The target is a single-stranded DNA-binding protein from Bacteroidia.

Target sequence: MSVNKVILIGNVGQDPRVKYFDTGSAVATFPLATTDRGYTLANGTQIPERTEWHNIVASNRLAEIVDKYVHKGDKLYLEGKIRTRSYSDQSGAMRYITEIFVDNMEMLSPKGANTGAGAPQPSATQAQQPQQMQQPQQPQQQAQPSQAQPIQDNPADDLPF

Starting binder: DDPLSYERLSPRGRRLLEEYRRRMERLKGAPDPEEAFSALYRQFMDEAADFSEREYKELMALFMDAMREFFEDVERRRRQ

A model of the two together, with the target as the first chain:
């Protein structure tokens, strides 16, 4: 038995694009940003906030919900699965794409029932999200868990040499 | 078994993706790359809408990953 589960709370980075197909299927795609808060070390060094971008894919009924209710800036809770695929780019280099396929989502943004609700103004909150992707520097994931790395014998290991 | 994406694109789809990758690269030097990106995003989504369901999904995956790299690069430049 295996587990492939991702849980994210983040903000929608661009308005979702939803496409309905003649087959009756639907797909929604959008970026979700998660941000690690900045902080100051004991020696006074400031660590800036960091943003990670996630490629979100929602299908069918969830795509319809995204189409109706999800907009840039909205805060979402979502659960899904990671799928990583590889391809060769034009130079022949191997590249990898990681997507989060949504299983469940909840809207966390307060939804004003209208556009005229007196939403608090961010006059002194500096609530704007700097749309920067944060990267823990050089964390060359040696111990990357998605590397299914069987130590088992390869049939090609029986070389006579 | 489910080899990606780039090999499954039609010549037209491949040209579209490469054009937008080049546009993203140019935007990295703009004064406000995040603001300029929103228009590029919408334009790509509009042009991709005419492809078959299978190719549309491949184009979205590749474009969304390029967008992730774009924002990572923008962030990296700001930390310097």
């Amino acid at each position: 038995m295996s587990v492939n589960k991702v849980i994210l709370i983040g903000n929608v980075g661009q308005d979702p694009r939803v496409k309905y197909f003649d087959t009756g299927s639907a797909v929604a795609t959008f970026p979700l940003a998660t941000t690690d808060r900045g902080y100051t070390l004991a020696n006074g060094t400031q660590i800036p906030e960091r943003t990670e971008w996630h490629n979100i894919v929602a299908s069918n009924r969830l795509a319809e919900i995204v189409d109706k209710y999800v907009h840039k800036g909205d805060k979402l809770y979502l659960e899904g699965k990671i799928r990583t695929r590889s391809y060769s780019d034009q130079s022949g280099a191997m590249r990898y794409i990681t997507e989060i396929f949504v299983d469940n989502m909840e809207m966390l943004s307060p939804k004003g029932a209208n556009t005229g609700a007196g939403a608090p103004q961010p006059s002194a909150t500096q609530a704007q999200q700097p749309q920067q992707m944060q990267q823990p520097q050089q964390p060359q994931q040696q111990a990357q868990p998605s590397q299914a790395q069987p130590i088992q014998d390869n049939p090609a290991d029986d070389l006579p040499f | 078994d489910d080899p990606l994406s780039y090999e499954r694109l039609s010549p037209r789809g491949r040209r579209l993706l490469e054009e937008y990758r080049r546009r993203m690269e140019r935007l990295k030097g703009a004064p406000d790359p995040e603001e300029a990106f929103s228009a590029l995003y919408r334009q790509f989504m509009d042009e991709a809408a005419d492809f078959s369901e299978r190719e549309y999904k491949e184009l979205m995956a590749l474009f969304m990953d390029a967008m992730r790299e774009f924002f990572e690069d923008v962030e990296r430049r700001r930390r310097q």

Nothing here is measured in a lab: every structure and every effect on binding is a computational prediction.

Q: Does Asp65Leu, in the binder's third helix, weaken the interaction with the target?

A: Yes, it is predicted to weaken it greatly, so the starting design remains the reference. Asp65 rests against the target's Ile97. Leucine keeps that contact and adds target Tyr87, while binder Glu18 loses target Gln90. These changes hardly explain so large a drop, but removing a negative charge near the target's Arg95 may cost more than the extra packing repays.

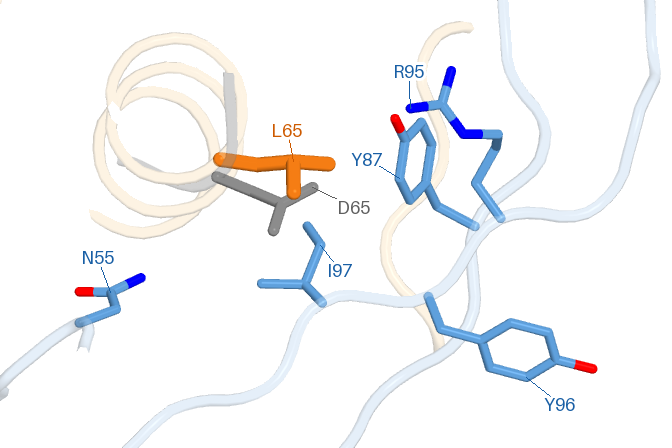
Asp65Leu near target Tyr87, Arg95 and Ile97, with the old side chain in gray, the new one in orange and target residues in blue. These views use one predicted model apiece and draw its polar contacts as dashes; the text goes by what most predictions agree on, which may be fewer bonds.

Q: What is the net effect on binding when the reference takes Tyr56Gln and Glu75Ala, both in helix 3?

A: A large predicted loss, and neither mutation is kept. Tyr56 lies against the target's Lys19, Phe21 and Val27, whereas Glu75 only grazes target Glu49. The variant cannot be placed reliably on the target, so its contacts are unknown. Losing a broad aromatic ring on a largely nonpolar patch is the likelier cause, though the mutations are not tested separately.

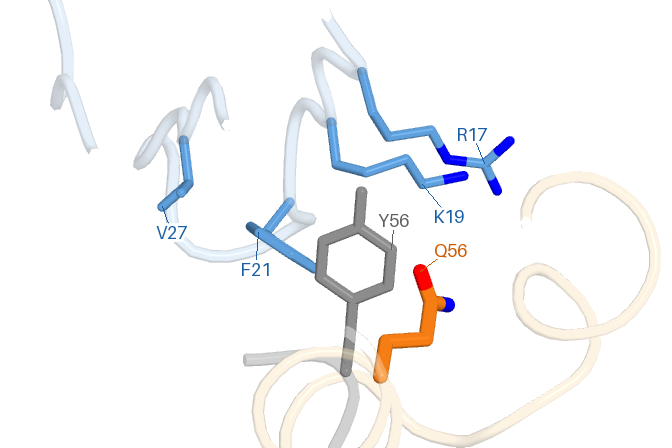
Tyr56Gln, with target Arg17, Lys19, Phe21 and Val27.

Q: Does Tyr41Leu, in helix 2, favour or disfavour binding?

A: It disfavours binding in the prediction, and tyrosine stays. Tyr41 packs against the target's Gln14 and hydrogen-bonds to the backbone of target Asp15. Leucine has no polar group for that bond and leans on target Arg17 instead. Binder Phe71 picks up Gln14, but binder Ser38 loses its hydrogen bond to target Lys72. The site seems to want a larger side chain that can donate a hydrogen bond.

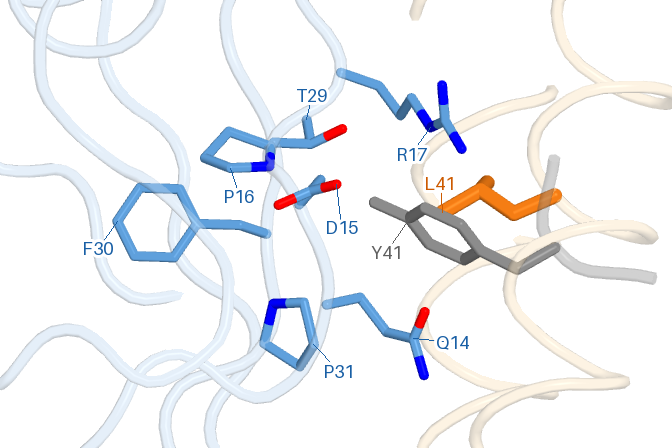
Tyr41Leu, with target residues including Gln14, Asp15 and Arg17.

Q: Any binding penalty from Ser5Thr, in the binder's opening loop?

A: None is predicted, and no bonus either, so the reference stands. Serine brushes the target's Tyr87, and threonine brushes both that residue and Arg85. An extra methyl group probably has little to offer where contact is so light.

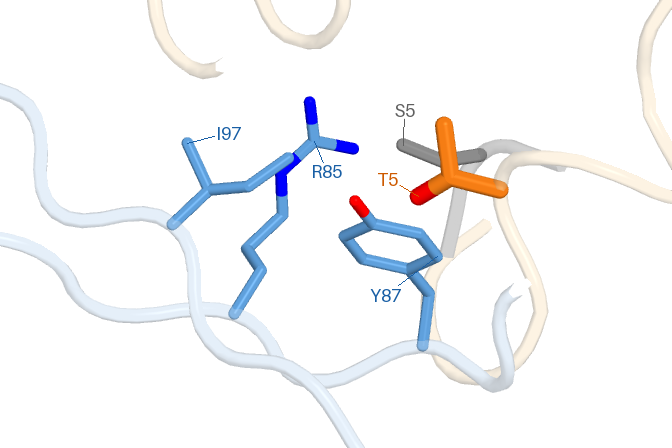
Ser5Thr, with target Arg85, Tyr87 and Ile97.

Q: Briefly, what do Glu72Gln and Arg79Lys, late in helix 3, do to binding?

A: They have essentially no predicted effect and are not retained. Glu72 sits near the target's Glu52, and Arg79 against target Arg50, each facing its own charge. In the variant, Gln72 hydrogen-bonds to the backbone of target Thr51, while Lys79 meets target Pro48 and bonds to the backbone of Glu49. The chemistry looks tidier, but these contacts may be too exposed to matter much.

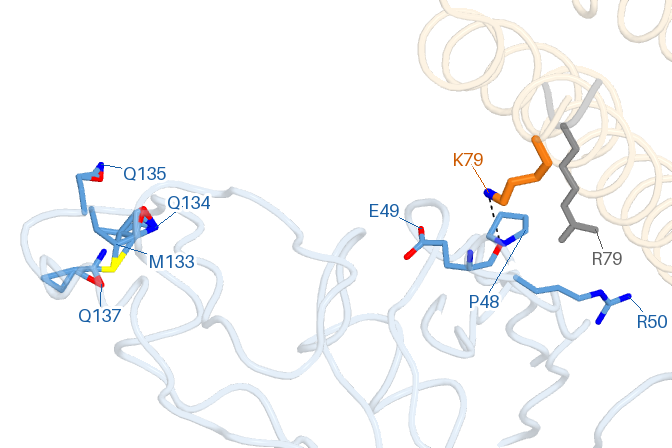
Arg79Lys, with target residues including Pro48, Glu49 and Arg50.

Q: What is the effect on binding of Asp2Glu in the opening loop plus Lys57Tyr in helix 3?

A: Negative, by prediction, so both are dropped. Asp2 lightly touches the target's Arg85, and glutamate finds no lasting partner. Lys57 skims target Phe21, whereas tyrosine settles against target Phe101. The contacts do not explain the loss or show which mutation causes it, but a new aromatic contact evidently guarantees nothing.

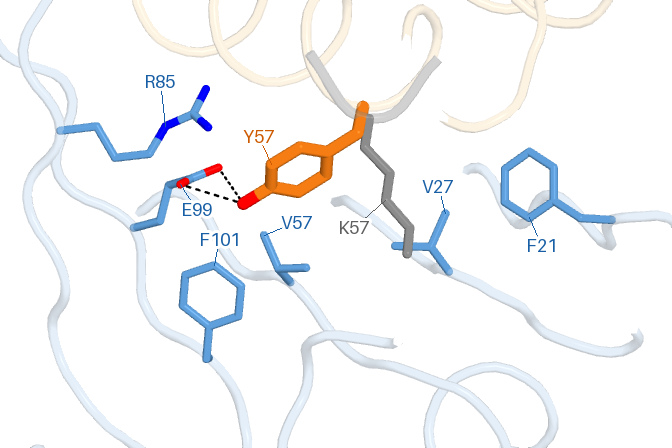
Lys57Tyr, with target residues including Phe21, Arg85 and Phe101.

Q: Do Leu4His in the opening loop and Phe71Met in helix 3 weaken the interaction?

A: No, the modelled interaction is essentially unaffected, and the reference is unchanged. Leu4 lies against the target's Arg85, Tyr87 and Ile97 and makes a backbone hydrogen bond with Ser86 on the same chain. Histidine holds none of these. Met71, like phenylalanine, supplies a nonpolar surface for target Trp53. Unless the mutations offset each other, Leu4 matters less than its contacts suggest.

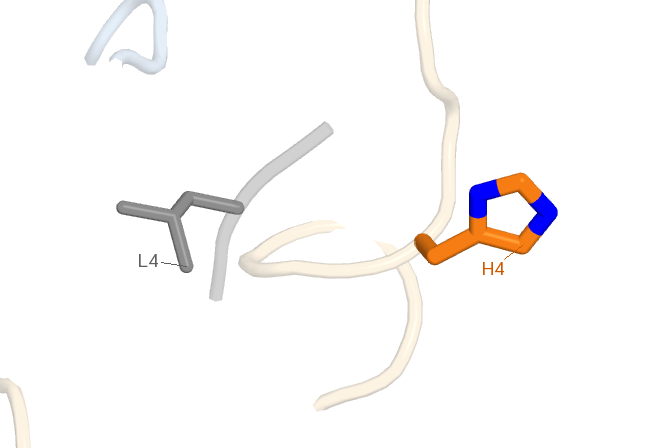
Leu4His, with the old binder laid onto the new pose and no target residue near enough to draw.

Q: What is the net effect on binding of Tyr41Trp, in helix 2?

A: A predicted net gain, and this variant becomes the reference. Tryptophan keeps tyrosine's packing against the target's Gln14 and its hydrogen bond to the Asp15 backbone, and also reaches target Phe30 and Pro31. The indole probably suits this site because it covers more nonpolar surface while still offering a hydrogen-bond donor. Leucine offers neither advantage.

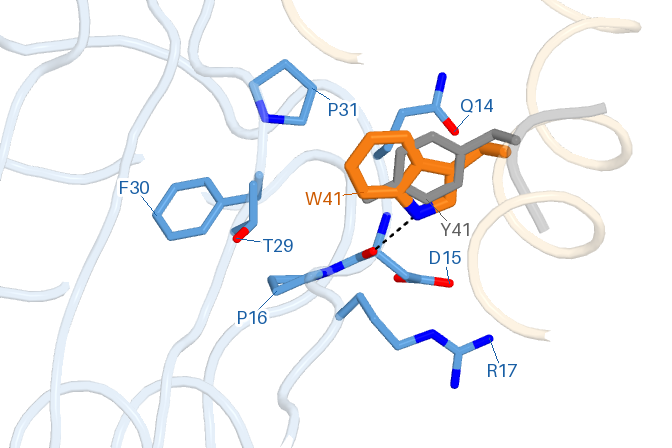
Tyr41Trp, with target residues including Gln14, Asp15, Phe30 and Pro31.

Q: Do Ala61Gly and Glu69Asn, both in helix 3, favour or disfavour binding?

A: They are predicted to disfavour it and are set aside. Alanine and glycine alike make only glancing contact with the target's Arg85, Ile97 and Glu99. Glu69 forms a salt bridge with target Arg95, which neutral asparagine cannot. Binder Asp65 also loses the bridge it makes to Arg95 in the current reference, binder Arg68 moves away from that like charge, and binder Met64 leaves target Thr29. The lost charge pairing is a plausible cause, but glycine may also loosen the helix.

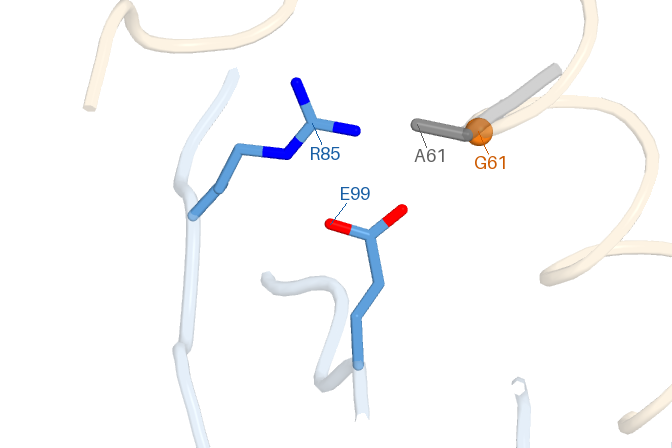
Ala61Gly, with target Arg85 and Glu99.

Q: Any binding penalty from Leu4Asn, in the opening loop?

A: The prediction shows neither penalty nor bonus, so leucine stays. Asparagine gives up the packing against the target's Arg85, Tyr87 and Ile97, and instead touches target Ser88 and hydrogen-bonds to its backbone. Binder Arg8 comes near the similarly charged target Arg85. The loop seems able to rearrange at little cost.

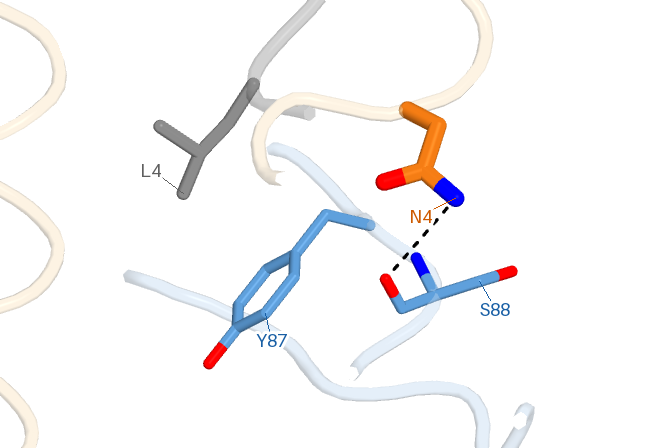
Leu4Asn, with the old binder laid onto the new pose, beside target Tyr87 and Ser88.

Q: Briefly, what does Leu4Asp do to binding?

A: Next to nothing in the model, and it is not adopted. Of leucine's partners, aspartate keeps only the target's Tyr87, and it adds a hydrogen bond to the backbone of target Ser88. Elsewhere, binder Trp41 gains target Thr29, binder Tyr56 loses target Val27, and binder Arg68 leaves target Arg95. Position 4 appears to accept even a charge, perhaps because the loop stays open to water.

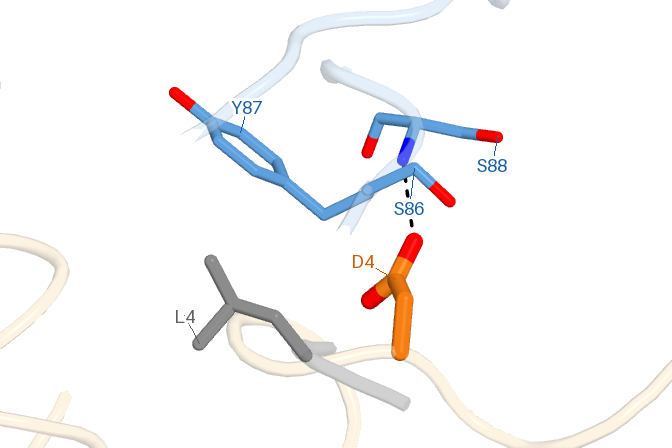
Leu4Asp, with the old binder laid onto the new pose, beside target Ser86, Tyr87 and Ser88.

Q: How do Trp41Phe in helix 2 and Glu69Asp in helix 3 affect binding?

A: Negatively, as computed, so the reference keeps Trp41 and Glu69. Phenylalanine touches the target's Gln14 and Arg17 but loses Phe30, Pro31 and the hydrogen bond to the Asp15 backbone. Asp69 preserves the salt bridge with target Arg95. Suspicion falls on position 41, where leucine also lacks a donor and fares poorly, although the shorter acid at 69 could contribute.

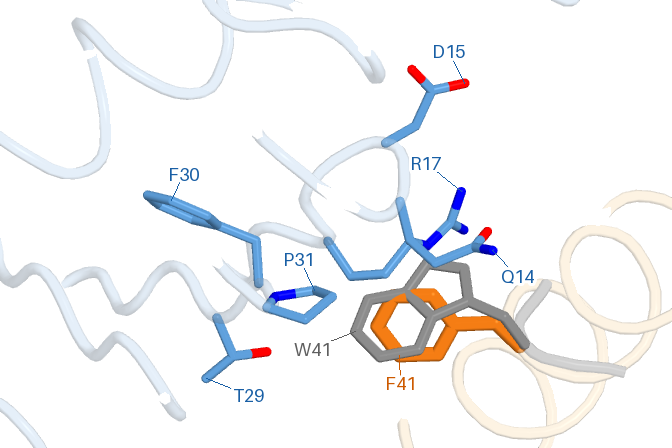
Trp41Phe, with target residues including Gln14, Asp15, Arg17, Phe30 and Pro31.

Q: Does Arg42Asn, in helix 2, weaken the interaction?

A: No, the predicted interaction is about the same, and arginine stays. Arg42 has no consistent partner, while asparagine hydrogen-bonds to the target's Arg17. Binder Trp41 also gains contact with Arg17, and binder Met60 loses target Thr29. The new bond may do little more than replace one with water.

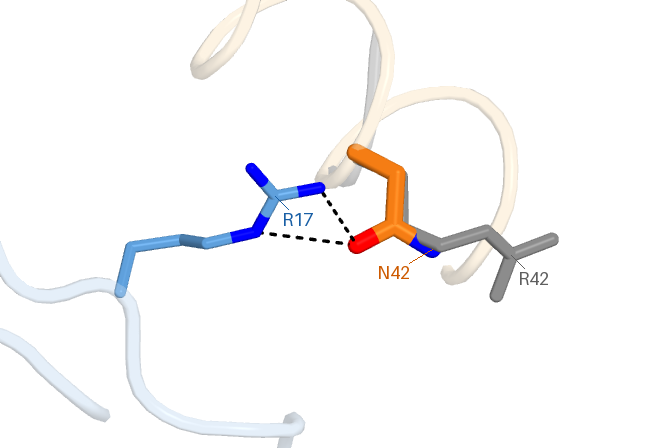
Arg42Asn, with target Arg17.

Q: What is the net effect on binding of Glu58Ser, in helix 3?

A: No net effect is predicted, so the mutation is not kept. In this reference Glu58 only grazes the target's Arg85, and serine makes no stable contact. Meanwhile binder Leu4 leaves target Arg85, Tyr87 and Ile97, and binder Tyr6 moves onto Arg85 and Ile97, adding a backbone hydrogen bond with target Ser86. One loop residue appears to stand in for another.

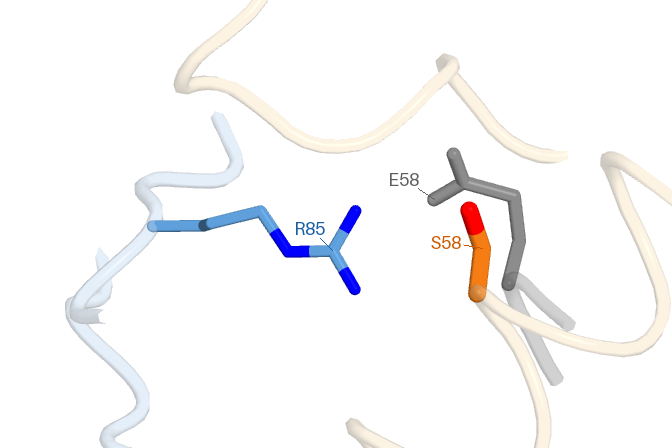
Glu58Ser, with target Arg85.

Q: Does Arg21Val, in helix 1, favour or disfavour binding?

A: It is expected to do neither, and the reference holds. Arg21 by now makes only faint contact with the target's Tyr87, and the shorter valine has no lasting contact at all. There is probably little here to lose.

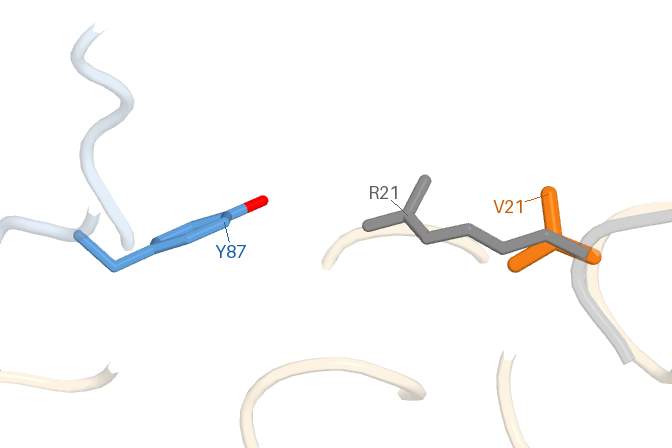
Arg21Val, with target Tyr87.

Q: Any binding penalty from Met45Phe in helix 2 together with Met60Ala in helix 3?

A: None; the prediction is a bonus, and both mutations join Trp41 in the new reference. Met45 lies against the target's Arg17, and phenylalanine covers both Arg17 and Thr29. Met60 packs against that threonine, which alanine merely brushes. Binder Trp41 gains Arg17 and Thr29 as well, and binder Ala49 gains packing against target Lys19. Trimming position 60 may make room for the ring, whose flat face suits an arginine, but the credit belongs to the pair.

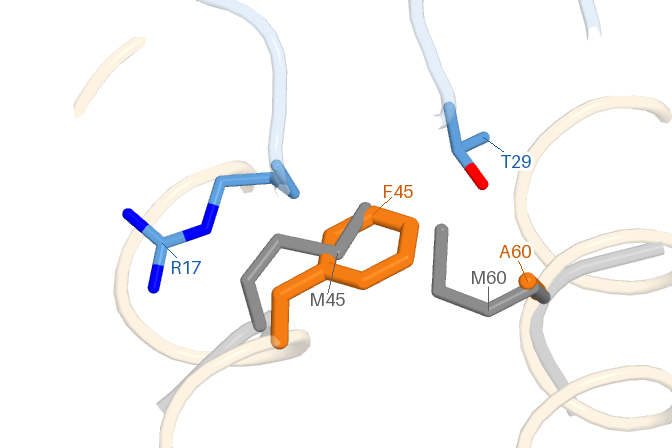
Met45Phe and Met60Ala, with target Arg17 and Thr29.

Q: Briefly, what does Leu4Asp do to binding in this new reference?

A: Again it has no appreciable predicted effect, and leucine remains. Aspartate keeps the target's Tyr87, gives up Arg85 and Ile97, and hydrogen-bonds to the Ser88 backbone. Binder Glu58 gains a salt bridge with target Arg85. As before, the loop seems to trade one set of contacts for another of similar worth.

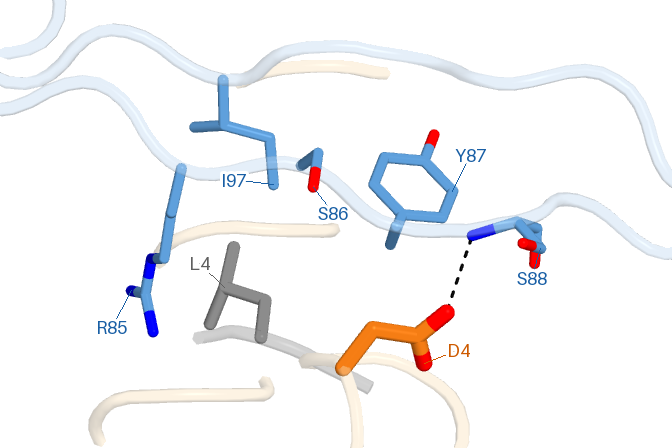
Leu4Asp, with target Arg85, Ser86, Tyr87, Ser88 and Ile97.

The best design overall carries Tyr41Trp, Met45Phe and Met60Ala. It is predicted to bind far better than the starting design, and its interface is modelled with confidence.

Final binder: DDPLSYERLSPRGRRLLEEYRRRMERLKGAPDPEEAFSALWRQFFDEAADFSEREYKELAALFMDAMREFFEDVERRRRQ

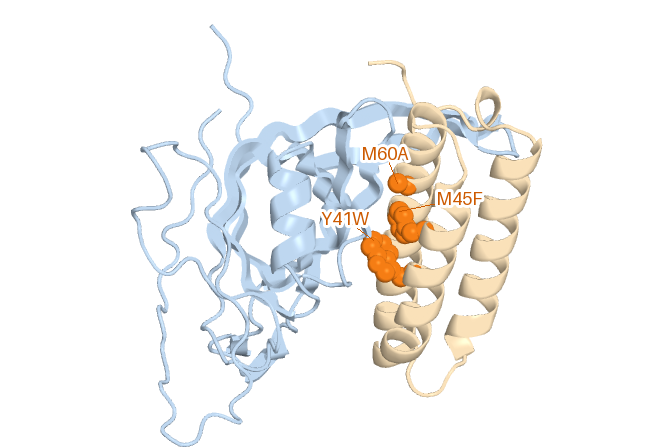
The final complex, with the target in pale blue, the binder in pale orange and side chains that differ from the start as orange spheres.

The predictions favour aromatic side chains laid across the target's strands. Binder position 41 does best with tryptophan, which spans target Gln14, Arg17, Thr29, Phe30 and Pro31 and bonds to the Asp15 backbone. Beside it, Phe45 paired with a small Ala60 suits the surface around target Arg17 and Thr29. Tyr56 appears worth keeping over target Lys19, Phe21 and Val27.

They also favour acids at binder positions 65 and 69, both of which pair with target Arg95 in the final model. Binder Asp46 bridges to target Arg17, and binder Met64 and Met67 cover target Pro31, though these positions are never varied. Binder positions 4, 5, 21, 42 and 58 tolerate the mutations tried without predicted gain.

The predictions argue against leucine at 41 or 65 and, less certainly because they come with other mutations, against Phe41, Gln56, Tyr57, Gly61 and Asn69. What they reward is fuller packing at the centre of the interface, with its hydrogen bonds and charge pairs left intact.